Reading a designed interface on a bacterial kinase, swap by swap

The target was a serine/threonine protein kinase from the bacterial order Coriobacteriales, and the chain shown may be only one domain of it. Such kinases pass phosphate groups to serine and threonine side chains on other proteins.

Target: MDPFLSQVAVTAVTSAVSIAVGWAMGGIKGAAKERAQAKAESDRSREEARKEAAQDRETTHQILKTLLYCRLADMHRRYVVDGVPCTPADKQEAEEVFREYHDVLGGNGSGTALYKEIMAAHVA

The site lay on target helices and had two characters. One was greasy: V13, V17, A20, W23, L64, L67 and L68. The other was charged, with acids D56, D74 and E100 interspersed with bases R57, R71 and R77.

The binder was a 70-residue miniprotein that met this surface with two helices.

Starting binder: DRERRERKQRVLRAATDFVLEKAFEYRRAAEEAERSGDPEAAERRRRRARRRLIGALIVLLLVIAVLSHS

Computed backbone of the complex, before any changes:
Amino acid sequence: MDPFLSQVAVTAVTSAVSIAVGWAMGGIKGAAKERAQAKAESDRSREEARKEAAQDRETTHQILKTLLYCRLADMHRRYVVDGVPCTPADKQEAEEVFREYHDVLGGNGSGTALYKEIMAAHVA
Amino acid sequence: DRERRERKQRVLRAATDFVLEKAFEYRRAAEEAERSGDPEAAERRRRRARRRLIGALIVLLLVIAVLSHS
Repeated sequence: MDPFLSQVAVTAVTSAVSIAVGWAMGGIKGAAKERAQAKAESDRSREEARKEAAQDRETTHQILKTLLYCRLADMHRRYVVDGVPCTPADKQEAEEVFREYHDVLGGNGSGTALYKEIMAAHVA
Repeated sequence: DRERRERKQRVLRAATDFVLEKAFEYRRAAEEAERSGDPEAAERRRRRARRRLIGALIVLLLVIAVLSHS
């Protein structure tokens, strides 16, 4: 196993998990508090719910982007570093992952470099 | 060796696929909650999907910890 790629994948996933756990604990706490106070502070609770929903979307966006980057890095390790033959179906999977990462989620150029190398890999 | 490495990869891929599935499910539930004509049901779906995503992330963290020790 390539220690460099494995370390990068673990670090990225660990960071995404840490962010998601912090977001989830804050969201759980906020949801419980909002339910307990809803009848007394409905307008304030409504505003807080809208802010929480926007935060949830941003957090989910970052989780997906990080995990898709990790998927690209794993595919890069397999097909580029380890030299496992890459089939046309494997290339299509990489394209679908990259499209979601880059075009939908706005992922940066590091994932683009990984994708380009995967697409240049030997076709079985 | 190669067989052990392949097994670790399969486990890690399965765990990340599970998290990806729950994250996409949560994103869809959040989008429907914004658009829904039934906001109570949409909000319940969003909270349920969030709990599932949290559970998946905890499982993934445990898998990473186990694989990092081997």

Helix 1 carried Q9, R13, D17, V19, L20, A23, F24, Y26, R27 and E34 to the target; helix 2 carried R46, R50, L53, I54, L57, L60, L61 and I64. The structures and the effects on binding were all computed, and none was measured. Each step below tried its swaps on the baseline, meaning the best design so far, and the starting binder was the first baseline.

The first step paired D17→S with L60→I. On helix 1, D17 formed a salt bridge with target R71; on helix 2, L60 packed against V13 and V17. Together the swaps were predicted to weaken binding, so the baseline stayed. The new pose was too uncertain to read contacts from. A likely factor is that serine has no charge to offer R71.

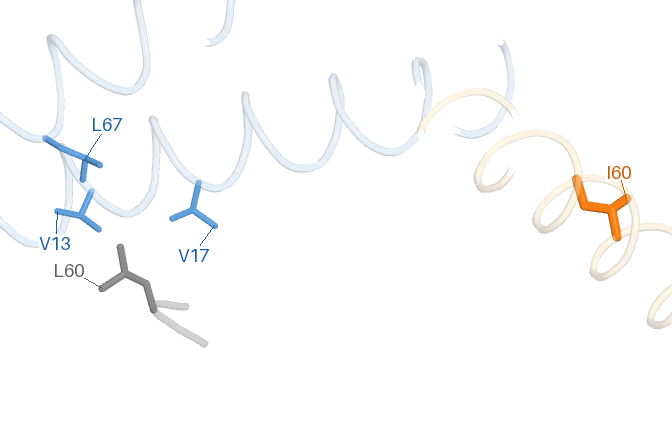
L60→I on the binder, laid onto the earlier design's pose, with the old side chain in gray, the new one in orange and target residues V13, V17 and L67 in blue. Throughout, dashed lines are the polar contacts of just the one model drawn; only those that persist from model to model count as bonds in the text.

Next came R27→N/R50→H. R27, on helix 1, packed on L64 and paired with E100, while R50, on helix 2, packed on W23 and paired with D56. The double swap was expected to reduce affinity and was dropped. No contacts could be trusted in the model, but asparagine is shorter and uncharged, which probably cost the link to E100.

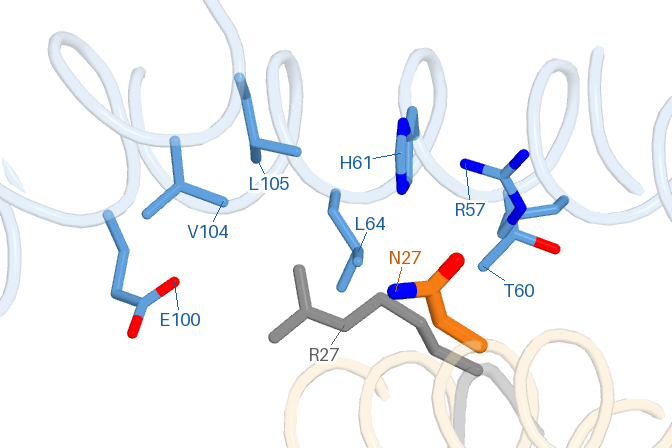
R27→N on the binder, with target residues R57, T60, H61, L64, E100, V104 and L105.

The third step trimmed two greasy residues of helix 2, L53→A/I64→V. L53 had packed on W23 and I64 on V13. This pair was predicted to bind worse, and the baseline held. The pose was again unreliable; less apolar surface to cover W23 and V13 is the simplest explanation.

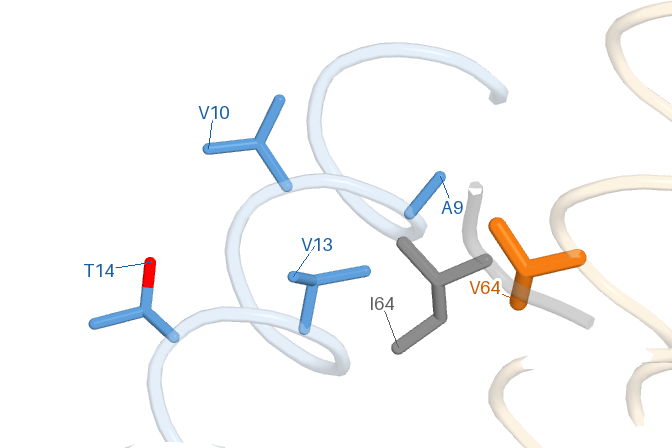
I64→V on the binder, with target residues A9, V10, V13 and T14.

E34→D/R50→W followed. E34, late in helix 1, held a salt bridge with R57, and R50 had its packing on W23 and its charge pair with D56. The prediction was weaker binding, and neither swap was kept. The model left the new contacts unclear. Tryptophan could in principle stack on W23, but it carries no charge for D56, which may be why it did not help.

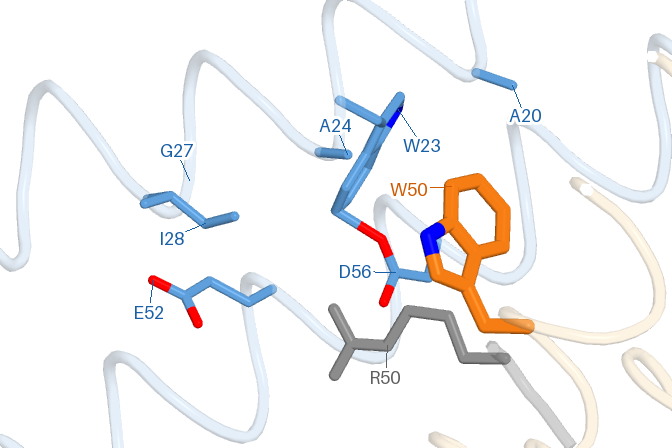
R50→W on the binder, with target residues A20, W23, A24, G27, I28, E52 and D56.

In the fifth step, R13→Y/L20→A changed helix 1. R13 sat near the like charge of R71 but had a salt bridge with E93; L20 packed on L67 and L68. Affinity was expected to fall, and the baseline was unchanged. With no dependable pose, the best guess is that alanine left the two leucines poorly covered.

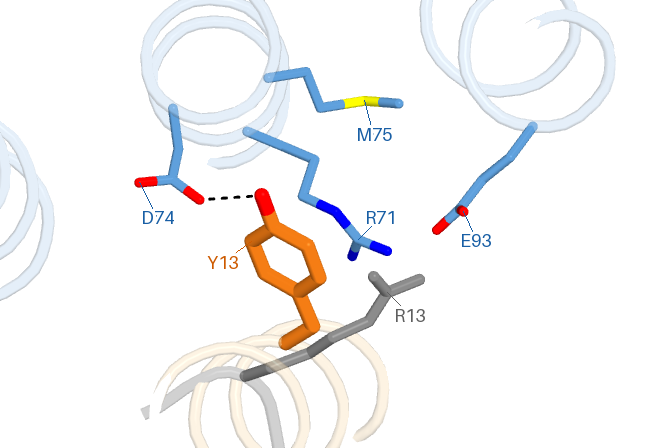
R13→Y on the binder, with target residues R71, D74, M75 and E93.

R27→E/L60→K reversed one charge and placed another in a greasy spot. R27 had been paired with E100 and packed on L64, and L60 had rested on V13 and V17. The combination was predicted to weaken binding and was set aside. The contacts could not be resolved, but glutamate facing E100 should repel it.

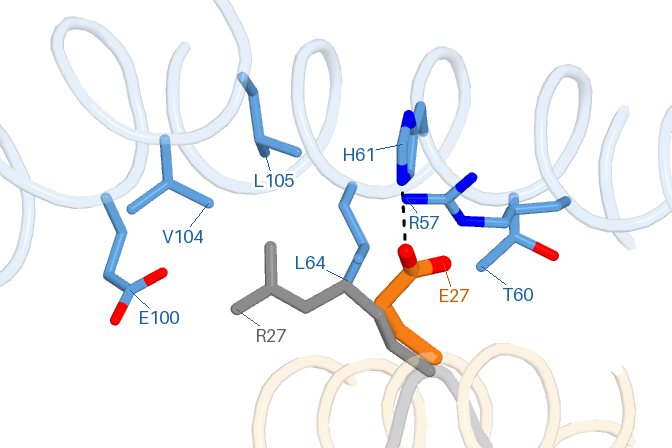
R27→E on the binder, with target residues R57, T60, H61, L64, E100, V104 and L105.

Then T16→I/Y26→F, both on helix 1. T16 made only slight contact with R71, whereas Y26 packed on W23, D56 and T60 and hydrogen-bonded to D56. This pair was predicted to strengthen binding and became the new baseline. I16 now packed on L67, and F26 kept all three packing partners without the hydrogen bond. The added greasy contact may have outweighed the lost polar one, though the two swaps were not separated.

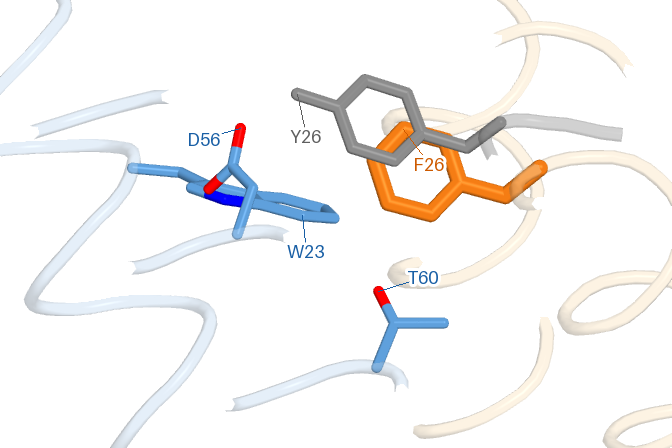
Y26→F on the binder, with target residues W23, D56 and T60.

V19→A was tried alone. V19 packed on L67 from helix 1. The smaller residue was predicted to bind better, and the baseline took it on. A19 still touched L67, while R27 gained packing on T60 and R46 a salt bridge with E52. Perhaps the smaller side chain let its neighbors settle closer.

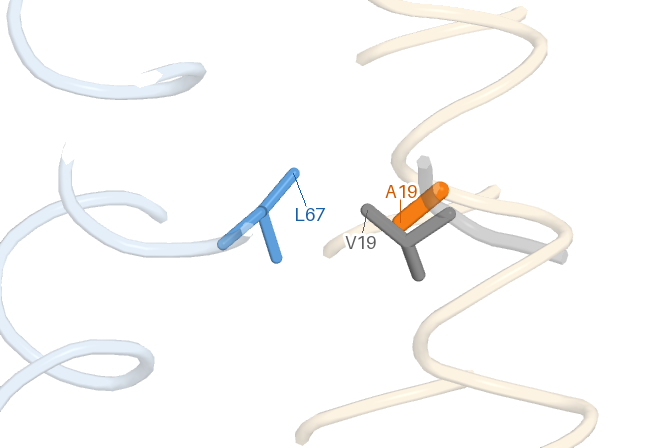
V19→A on the binder, with target residue L67.

F24→P/R27→Y came next on helix 1. F24 packed on L64 and E100; R27 packed on T60 and L64 and paired with E100. The prediction was a large loss of binding, so both were rejected. The pose was not trustworthy, but proline fits poorly inside a helix, and tyrosine lacks the positive charge that E100 had met.

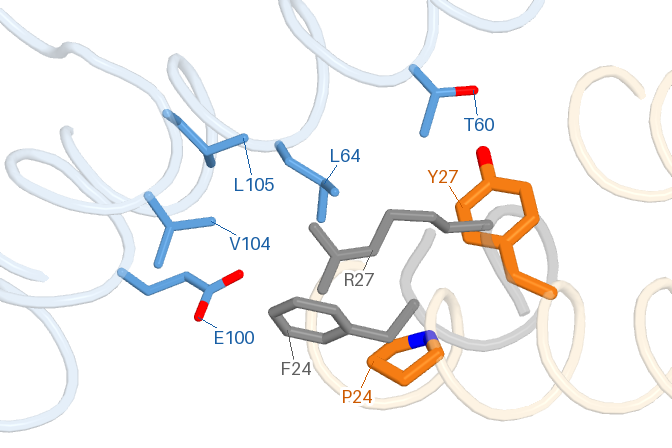
F24→P/R27→Y on the binder, laid onto the earlier design's pose, with target residues T60, L64, E100, V104 and L105.

The tenth step was A30→I/R50→K. A30, on helix 1, had no lasting contact, while R50 packed on W23 and paired with D56. Affinity was expected to improve, and both swaps were carried forward. I30 now packed on D56 and R57, and K50 kept both of R50's contacts, although R27 lost its packing on T60. The extra surface at position 30 is the likelier source of the gain, but this pairing cannot prove it.

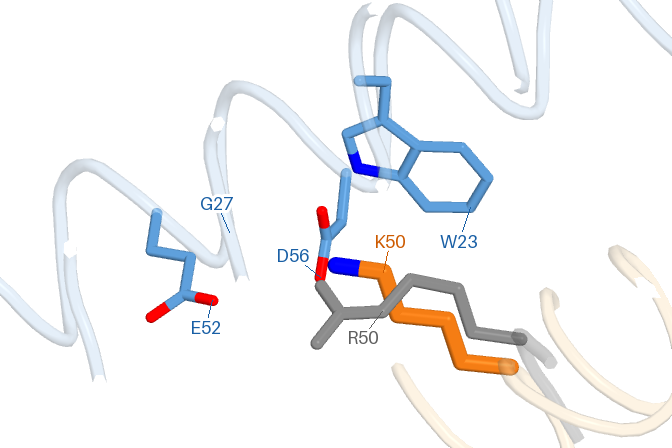
R50→K on the binder, with target residues W23, G27, E52 and D56.

A23→V/R46→N was then tested. A23 packed on L64 from helix 1, and R46 had a salt bridge with D56 from helix 2. The result was a prediction of weaker binding, and the baseline remained. V23 still packed on L64, but N46 held nothing steadily, F26 lost T60 and R27 lost L64. Losing the charge that faced D56 probably contributed.

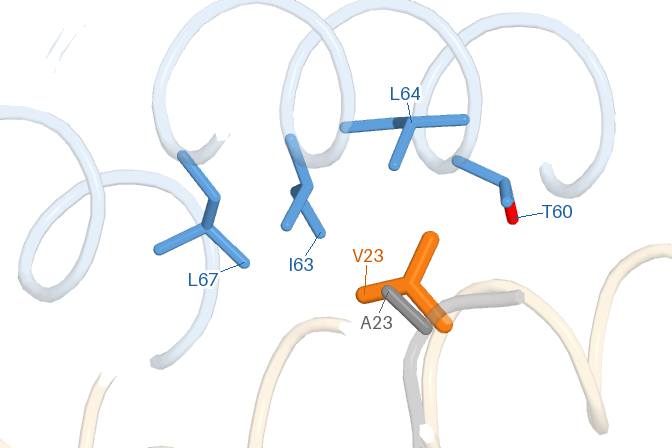
A23→V on the binder, with target residues T60, I63, L64 and L67.

R13→W/K50→P followed. By now R13 packed on R71, D74 and R78 and formed a salt bridge with D74, despite the like charges of R71 and R78. K50 packed on W23 and paired with D56. Binding was predicted to be far worse, and the swaps went no further. No contacts could be read reliably; proline in the middle of helix 2 would be expected to disturb it.

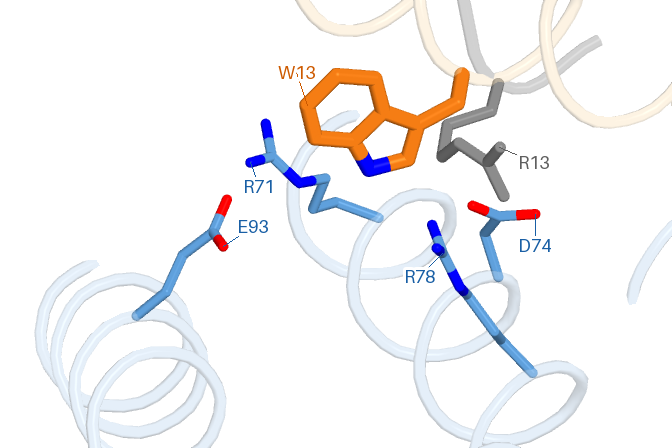
R13→W on the binder, with target residues R71, D74, R78 and E93.

R46→Y/L61→A changed two helix 2 positions. R46 had its salt bridge with D56, and L61 packed on V17. The pair was predicted to enhance affinity and entered the baseline. Y46 now hydrogen-bonded to D56, while A61 only grazed V13 and V17. Tyrosine kept a polar link to the acid, but the contacts do not fully explain why the change was a gain.

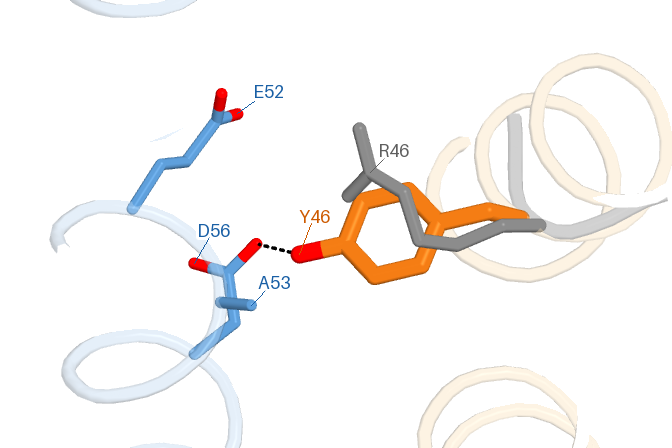
R46→Y on the binder, with target residues E52, A53 and D56.

I30→R/K50→R put arginine at both positions. I30 packed on D56 and R57; K50 packed on W23 and paired with E52 and D56. Together they were predicted to bind far worse, and the baseline was kept. R50 retained every one of K50's contacts, but R30 barely met A53 and D56. The lost packing at position 30 is therefore the more visible cause, though not an isolated one.

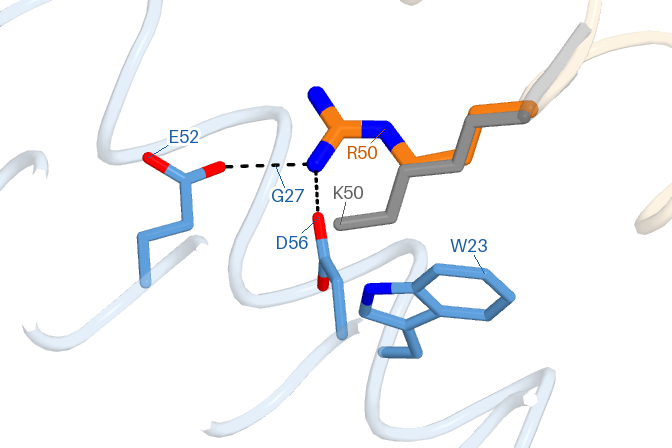
K50→R on the binder, with target residues W23, G27, E52 and D56.

Q9→E/I16→V made two milder changes on helix 1. Q9 packed on R77, and I16 now touched L67 and C70 only lightly. Predicted binding was essentially unchanged, so the baseline stayed as it was. E9 formed a salt bridge with R77 but came near the like charge of D82, which may have cancelled the benefit. V16 touched the same two residues as before; elsewhere R5 paired with D82 and Y46 packed on A53.

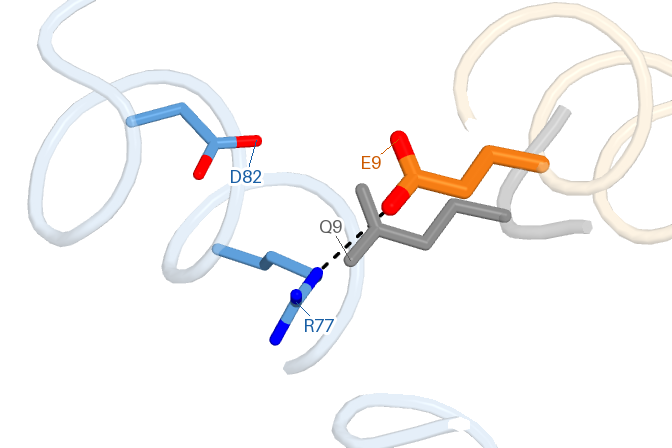
Q9→E on the binder, with target residues R77 and D82.

F26→G/R27→K struck the middle of helix 1. F26 packed on W23, D56 and T60, and R27 packed on L64 and paired with E100. The pair was predicted to weaken binding greatly and was discarded. G26 barely reached T60, and K27 made only loose contacts, E100 among them. I30 and L53 picked up T60 and I63, but I30 lost D56. Removing the aromatic ring probably did much of the harm.

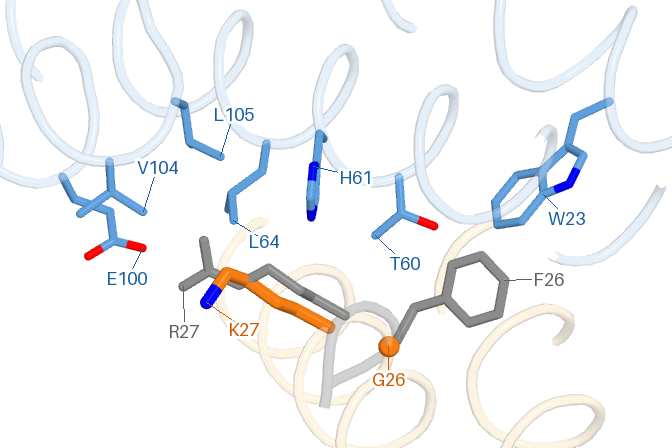
F26→G/R27→K on the binder, with target residues W23, T60, H61, L64, E100, V104 and L105.

Y46→A/K50→M removed polar groups from helix 2. Y46 hydrogen-bonded to D56, and K50 packed on W23 and paired with E52 and D56. Affinity was expected to drop sharply, and the baseline stood. A46 packed on W23 and M50 on A20 and W23, yet both polar links to the acids were gone. That loss is the likely reason, since greasy contact with W23 persisted.

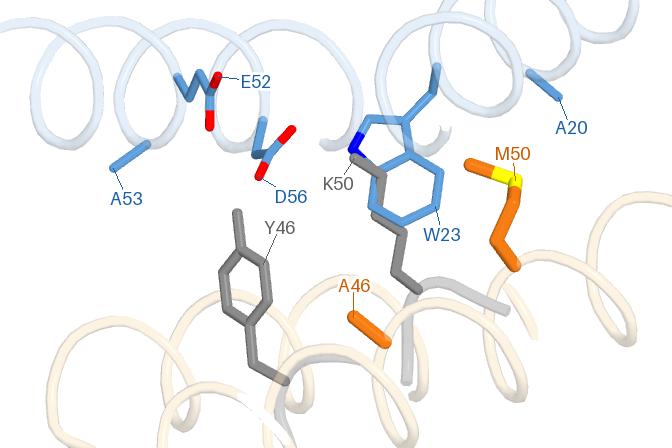
Y46→A/K50→M on the binder, with target residues A20, W23, E52, A53 and D56.

The best design was thus the baseline set by R46→Y/L61→A, which also carried T16→I, Y26→F, V19→A, A30→I and R50→K. It was predicted to bind far better than the starting binder, with a confidently modelled interface.

Final binder: DRERRERKQRVLRAAIDFALEKAFEFRRAIEEAERSGDPEAAERRYRRAKRRLIGALIVLALVIAVLSHS

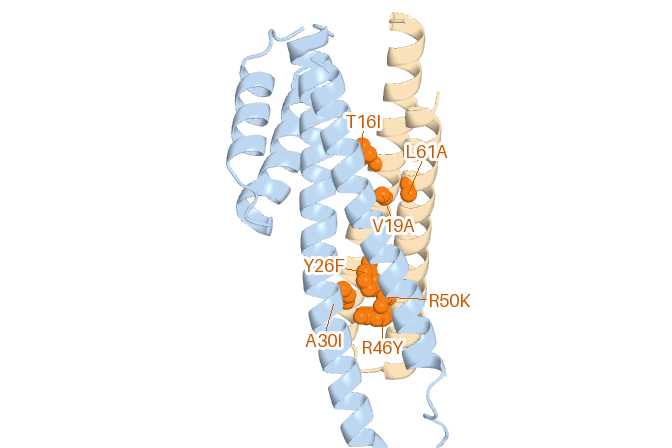
The whole final complex, with the target in pale blue, the binder in pale orange and the side chains that differ from the start as orange spheres.

What does this target want from a binder? On helix 1, the predictions favored a greasy face: L20 on L67 and L68, F24 on L64, F26 on W23 and T60, and I30 beside D56 and R57. Position 19 did better small, the one lesson here that came from a swap made alone. Arginine at 27 looked hard to replace: asparagine, glutamate, tyrosine and lysine all came out worse, each alongside another swap. R13 and D17, facing D74 and R71, also seemed worth keeping.

On helix 2, the predictions favored lysine at 50, which can cover W23 and still answer E52 and D56, and tyrosine at 46, which can hydrogen-bond to D56. L53 seemed useful against W23. What to avoid, as far as paired swaps can show, is proline within either helix, a negative charge facing E100, arginine at 30, glycine at 26, and purely greasy side chains where E52 and D56 need a polar partner.